Reshaping a nanobody against a nuclear transport factor 2 family protein

The starting design is a 112-residue nanobody that rests its three CDR loops and part of its framework against the target, a nuclear transport factor 2 family protein. Every structure and binding outcome here is a prediction from a modeled interface, not a measurement.

Target: MSFFERYFETLDGPEPYSSLDLVSDDVEFAIEWANGDDRKATQLRGGKEQLREFVDAGDMDGWAHYVVHTAIDGDTEFALGETRWDDGRFIGTFLAVAHLDADGRMDRYMVGRSPAITFPSRAHAR

Starting design: EVQLVESGGGLVQAGGSLRLSCVASGITLSRIYTAWYRQPPGNERDWVATIIVSYTYYADSVKGRFTVSRDNAKNTLYLQMNSLEPEDTATYYCWDDLHNIWGQGTLVTVSS

A model of the two together, with the target as the first chain:
């Protein structure tokens, strides 16, 4: 199971705060948001407290992250994934990268999200 | 019916103020990512302001003049616009990232 599969399984599961156990106290992250035909992305940068605030917001009900492809190079993992409602309706595509520290915790995280594009995947072909 | 409805637009003289509202019905506004965009006449839609949880972000052209806020109890996103300039003339739209929906827009016209 890849890092991002574990991270999102935990985040989307019954104990979402447990996802923060996979994150270094010194994490730095950036999230890039795109709005369909909008060519100007919004960037949020932060640390572990901002990731906790996303969990606090409580928007997690009724949808989940699905990791479609992963690639690993040393201590760095890349993931292409989708978010979907529980009934299967598409929300958006995400591309994520994590650097893992010596303890296997994420200390650098970047993700871009867009509702405008999808990628073919083996999970959908099956 | 699922929709976002903007209101509060109108004609205002330069230097004036308006407060826009975006009320969601049929859904709960995302508590993670909601935003304001504007489309000036004859131009593409431009980003104006975003609120992510409690953090606010602004386009350089509106920074210091506009304030975005969200009232979760009222399911409403706000844009307070002060010191309005003719270049702020546009149709203003709200957007909810989680639900991937736009409002219908409210027209703001700033006269010189």
């Amino acid at each position: 199971m890849s890092f991002f599969e574990r991270y999102f399984e935990t985040l989307d599961g019954p104990e979402p705060y447990s996802s923060l156990d996979l994150v270094s106290d010194d994490v730095e992250f950036a999230i890039e948001w795109a709005n369909g035909d909008d060519r100007k992305a919004t960037q949020l940068r932060g640390g572990k407290e901002q990731l906790r605030e996303f969990v606090d917001a409580g928007d997690m009900d009724g949808w989940a992250h699905y990791v479609v492809h992963t690639a690993i190079d040393g201590d760095t993992e890349f993931a292409l994934g989708e978010t979907r409602w529980d009934d299967g309706r598409f929300i958006g595509t995400f591309l994520a990268v994590a650097h893992l520290d010596a303890d296997g915790r994420m200390d650098r995280y970047m993700v871009g999200r867009s509702p405008a594009i999808t990628f073919p995947s083996r999970a959908h072909a099956r | 019916e699922v929709q976002l409805v903007e209101s509060g637009g109108g004609l205002v003289q330069a230097g004036g103020s308006l407060r826009l509202s975006c009320v969601a019905s049929g859904i709960t506004l995302s508590r993670i990512y909601t935003a304001w965009y504007r489309q000036p006449p004859g131009n593409e839609r431009d980003w104006v302001a975003t609120i992510i949880v409690s953090y606010t972000y602004y386009a350089d052209s509106v920074k210091g003049r506009f304030t975005v806020s969200r009232d979760n109890a009222k399911n409403t996103l706000y844009l307070q616009m002060n010191s309005l300039e003719p270049e702020d003339t546009a149709t203003y739209y709200c957007w909810d990232d989680l639900h991937n929906i736009w409002g219908q827009g409210t027209l703001v016209t700033v006269s010189s």

Numbering runs sequentially along each chain, without an antibody scheme. In CDR1, the binder's I32 and Y33 lie against target W33, while the loop hydrogen-bonds to target D59. In CDR2, I52 nestles among target W33, T42, L44 and F54, and Y55 hydrogen-bonds to target Q50 and E53. In CDR3, L98 meets target W63, W85 and I91. Each variant is built from and compared with the parent sequence, the best design so far. All changes are in the binder.

Next to the parent sequence, the Y33F+I52L variant is predicted to bind the target far worse. Both original side chains touch target W33, and the variant has no reliable placement. Removing a hydroxyl and moving a branch look conservative, but this patch may demand a particular shape.

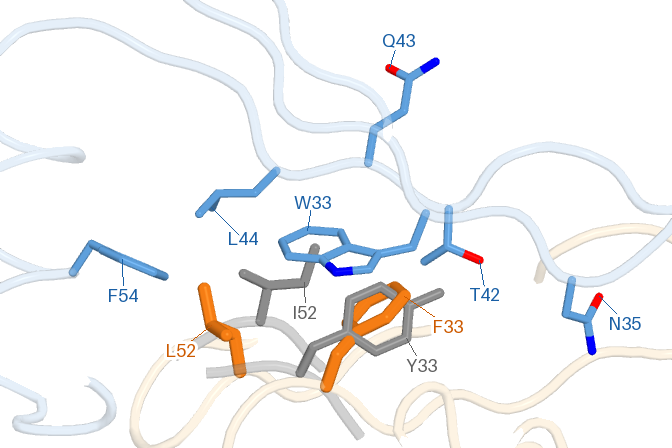
Y33F and I52L near target W33, T42, L44 and F54, with old side chains gray, new ones orange and target residues blue. Each close-up shows one of several predicted models, with close polar atoms joined by dashes; a bond that most other predictions lack is treated as absent in the text.

With V53I+Y57F+L98A, the binder likely ranks above the parent sequence. In CDR2, I53 keeps valine's contacts with target E53 and F54, while F57 retains target T42 but leaves L44. The small A98 keeps only target W63. Elsewhere, binder I27 reaches target W85, binder R31 hydrogen-bonds to the target's A57 backbone, and binder W95 meets target P115, suggesting that the nanobody settles differently. This variant becomes the parent sequence.

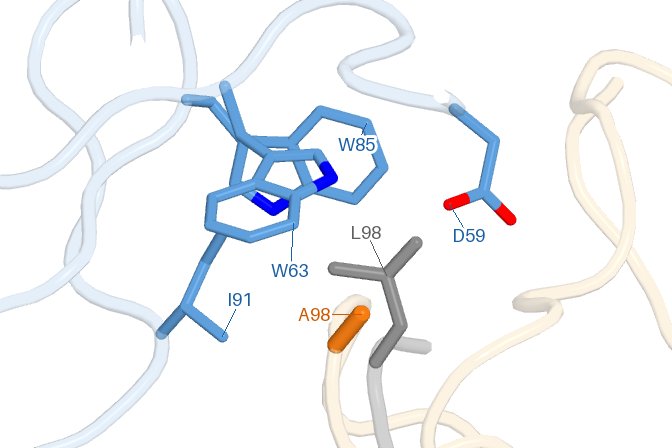
L98A beside target W63, W85 and I91.

In the I27M+S30M+I32V variant, predicted recognition of the target is much poorer. Binder position 27 loses target W85, although M30 gains packing against target D59 and W63, and V32 adds target W33 and D59. Other contacts shift too, and this mixed exchange does not clearly explain the drop.

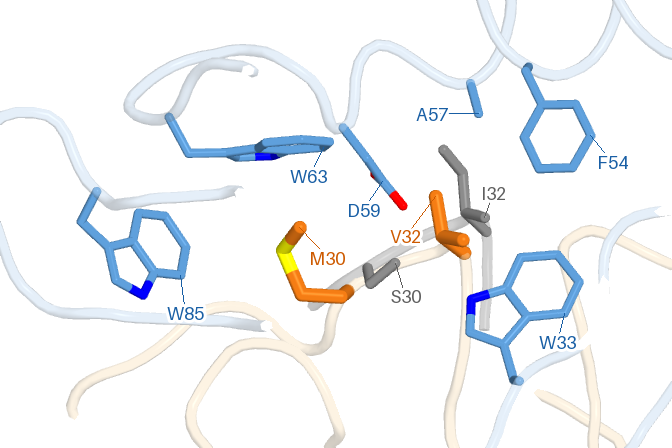
S30M and I32V near target W33, F54, D59 and W63.

The modeled outcome of T28Y+Y55W+D97T is a large loss of binding. In the parent sequence, T28 hydrogen-bonds to target D61, Y55 to target E53, and D97 to target W33, with D97 also forming a salt bridge to target R113. The variant finds no convincing pose, plausibly because tryptophan lacks tyrosine's hydroxyl and threonine lacks aspartate's charge.

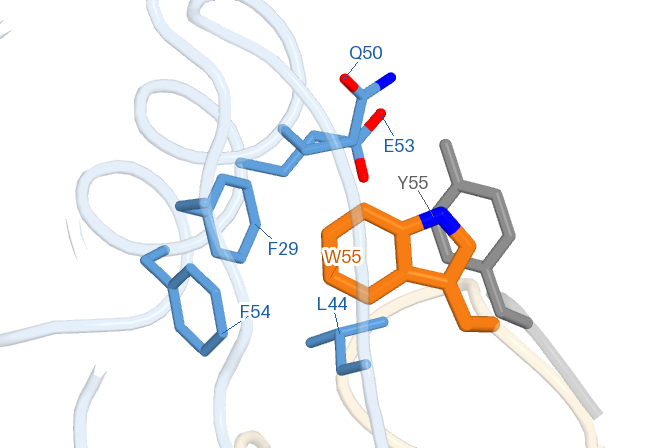
Y55W beside target L44, Q50 and E53.

T28Y+Y33W+A98W is expected to make the nanobody bind far worse. Binder Y33 originally lies against target W33 and hydrogen-bonds to target T42, while A98 touches target W63. Every replacement is bulkier, so crowding is possible, but the resulting pose is too uncertain to tell.

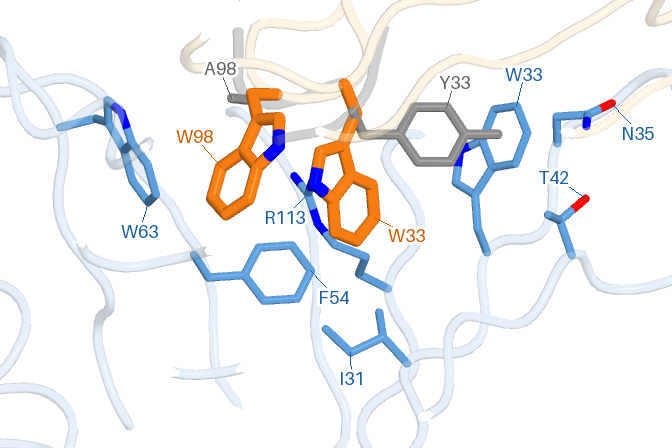
Y33W and A98W among target W33, T42, W63 and R113.

Compared with the parent sequence, the I27W+L29P+S30T variant has much weaker predicted binding. These CDR1 positions give up packing on target W85 and glancing contacts with target D59, and none holds a steady contact afterward. Binder R31 also loses its backbone hydrogen bond to target D59. Proline restricts the backbone and may reshape the loop.

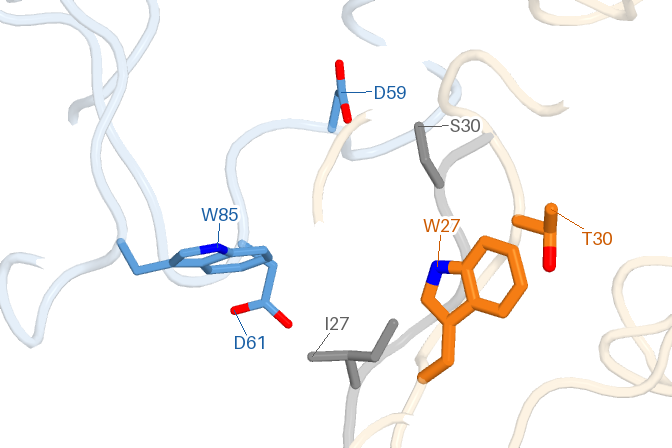
I27W and S30T near target D59, D61 and W85.

With I52L+I53V+H99R, the binder likely ranks far below the parent sequence. The two isoleucines cover the target's surface from W33 to F54, and H99 in CDR3 leans on target W85. No dependable pose emerges. Valine at 53 docks in the starting design, so the other changes are likelier causes.

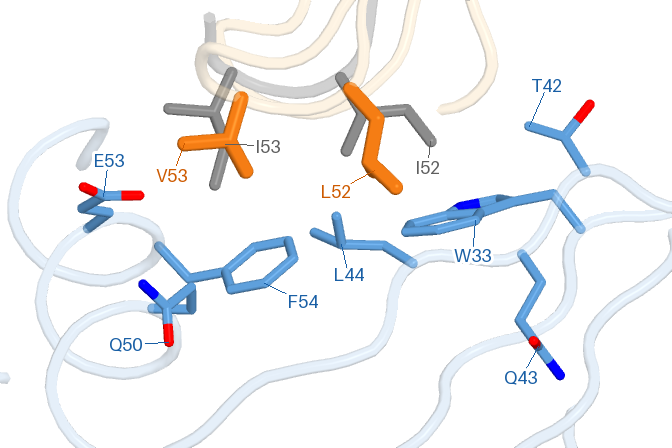
I52L and I53V, overlaid on the parent's pose, near target W33, T42, E53 and F54.

In the T28Y+W95F+A98V variant, computed recognition falls sharply. The replaced residues contact target D61, P115 and W63, respectively. The variant cannot be placed with confidence, so its contacts offer no explanation.

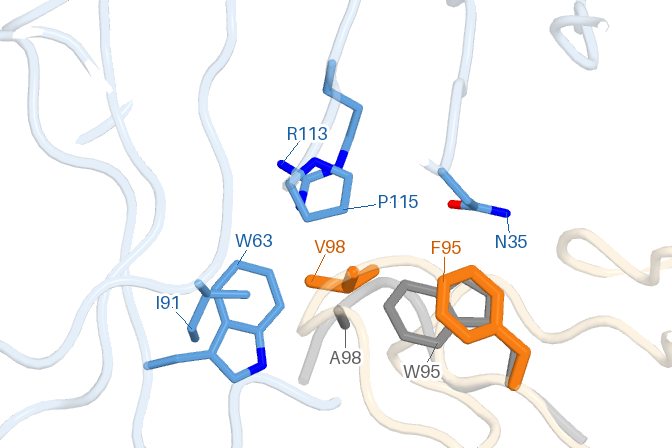
W95F and A98V, overlaid on the parent's pose, near target W63 and P115.

The predicted result of I52N+Y55L is a steep loss of binding. Asparagine brings a polar amide to the largely nonpolar site by target W33 and L44, and leucine cannot supply tyrosine's hydrogen bond to target E53. Either could explain why no clear pose remains.

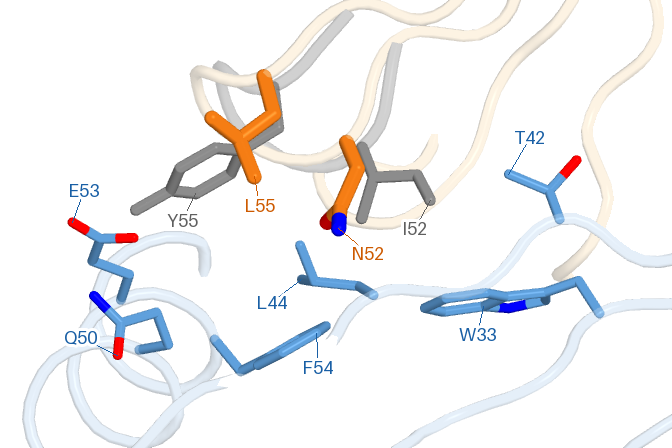
I52N and Y55L, overlaid on the parent's pose, near target W33, L44 and E53.

T50L+D97E+A98I makes modeled binding much weaker. Locally, little is lost: L50 packs against target T42, I98 keeps target W63, and E97 preserves the salt bridge to target R113, though not the hydrogen bond to target W33. However, binder Y33 loses its packing on target T42, and binder D46 approaches the like-charged target D38. The larger side chains may shift the fit unfavorably.

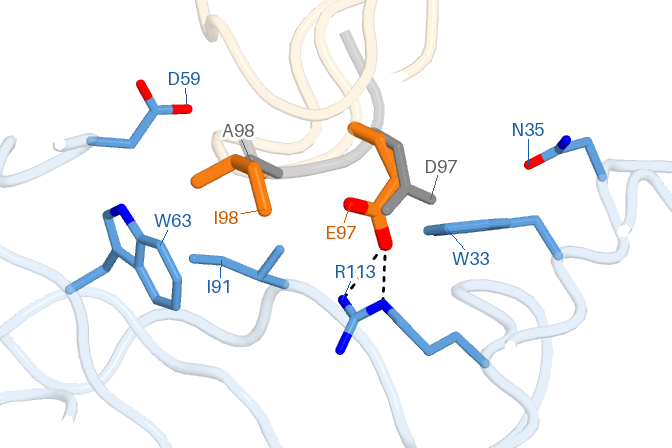
D97E and A98I near target W33, W63 and R113.

Against the parent sequence, the S30N+A98D variant is predicted to bind far less well. Binder S30 only grazes target D59, whereas A98 sits against target W63. The variant has no trustworthy pose, perhaps because burying a carboxylate beside that aromatic ring is costly.

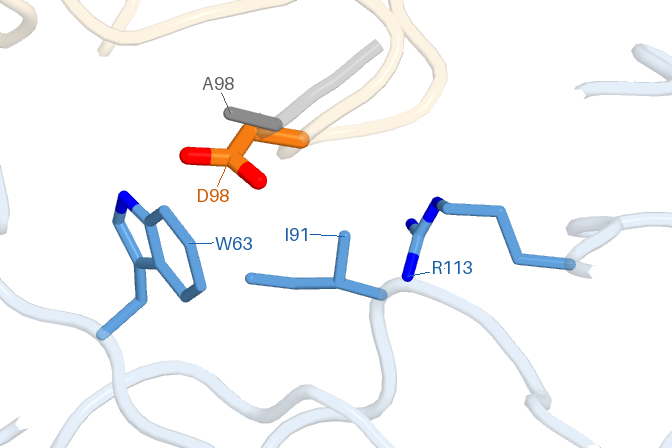
A98D, overlaid on the parent's pose, near target W63, I91 and R113.

With Y33H+W95F, the binder likely ranks above the parent sequence. H33 stays against target W33 but gives up tyrosine's packing and hydrogen bond with target T42. F95 only brushes target P115, and binder A98 leaves target W63. These losses do not explain the gain, though smaller rings may ease the fit. Both changes enter the parent sequence. W95F also appears in an earlier losing variant, a reminder that a group's outcome need not apply to each member.

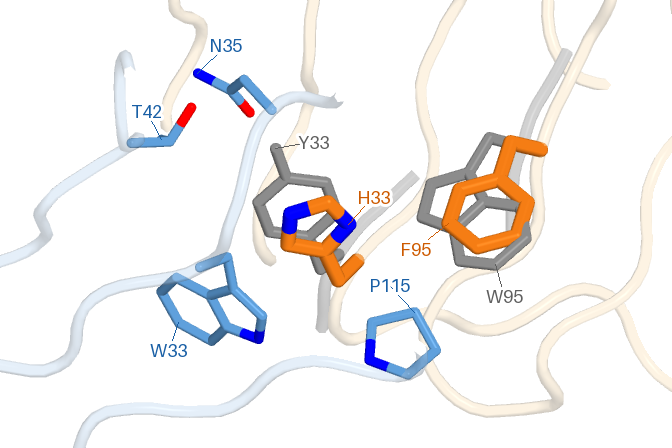
Y33H and W95F near target W33, T42 and P115.

In the H33F+F57Y variant, predicted recognition is poorer. F33 still meets target W33, while Y57 keeps target T42 and trades packing on target Q43 for a hydrogen bond to its backbone. Binder D97 also gains a hydrogen bond to target W33. The contacts leave the decline unexplained, and added hydrogen bonds evidently guarantee nothing.

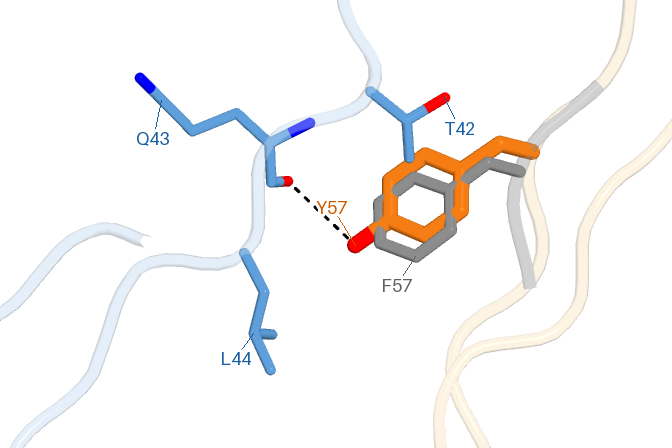
F57Y beside target T42, Q43 and L44.

The computed outcome of S30R+H99V is a large loss of binding. Binder position 30 exchanges a faint contact with target D59 for one with A57, while V99 keeps target W85 and adds I91. No obvious defect appears, although histidine's flat ring may suit tryptophan better than valine does.

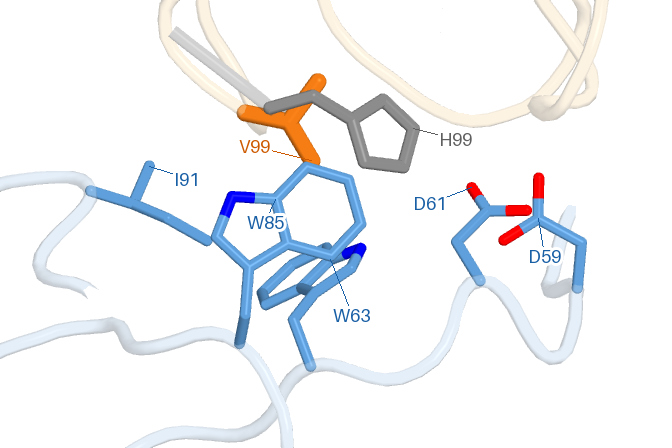
H99V near target W63, W85 and I91.

T28S+T50S+F95I is expected to make the nanobody bind far worse. Binder position 28 now has no stable contact with either side chain, S50 skims target T42 but no longer N35, and I95 loses the light touch on target P115. Binder N100 also loses its packing on target I91 and its hydrogen bond to that residue's backbone, suggesting an indirect effect on CDR3.

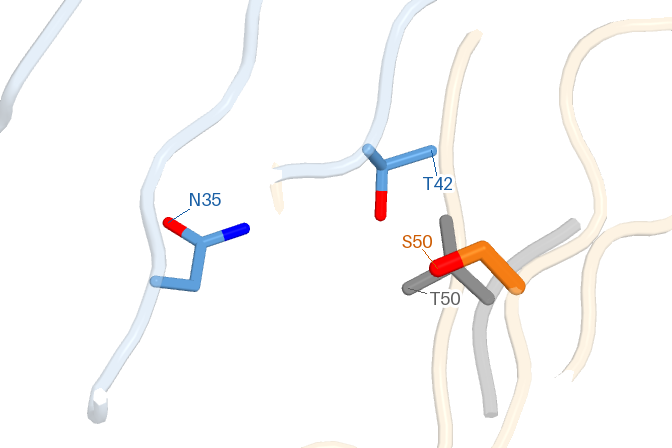
T50S beside target N35 and T42.

Next to the parent sequence, the L29W+R31Y+I52V variant binds much more weakly in the prediction. Originally, L29 grazes target D59, R31 rests on target A57, and I52 contacts target W33, T42 and F54. The variant's placement is uncertain. Valine may underfill its site, or the new aromatics may disturb CDR1.

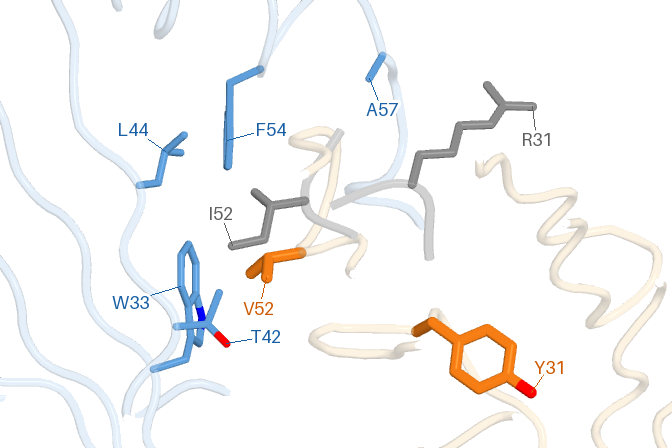
R31Y and I52V near target W33, T42, F54 and A57.

The best design overall carries Y33H+V53I+Y57F+W95F+L98A. It is predicted to bind far better than the starting design, with moderate confidence in its modeled interface.

Final design: EVQLVESGGGLVQAGGSLRLSCVASGITLSRIHTAWYRQPPGNERDWVATIIISYTFYADSVKGRFTVSRDNAKNTLYLQMNSLEPEDTATYYCFDDAHNIWGQGTLVTVSS

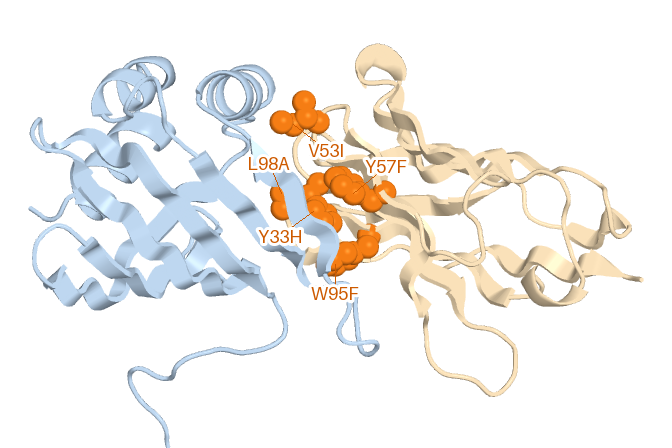
The final complex, with the target pale blue, the binder pale orange and side chains that differ from the start as orange spheres.

Against this target, the predictions favor closely fitted nonpolar and aromatic side chains, supported by a few polar partners. In CDR2, that means isoleucines at 52 and 53 over target W33, T42 and F54, a tyrosine at 55 to hydrogen-bond to target E53, and phenylalanine at 57 against target T42 and Q43. In CDR1, I32 covers target F54 and a compact H33 meets target W33. In CDR3, acidic D97 pairs with target R113, H99 and I101 rest on target W85, and N100 holds target I91, with phenylalanine at 95 and a small residue at 98.

The predictions disfavor variants that replace binder I52, Y55, D97 or H99, enlarge or charge A98, or add bulk to CDR1 positions 27 through 31. Because every variant combines changes, these preferences describe combinations, and no single change has a demonstrated effect of its own.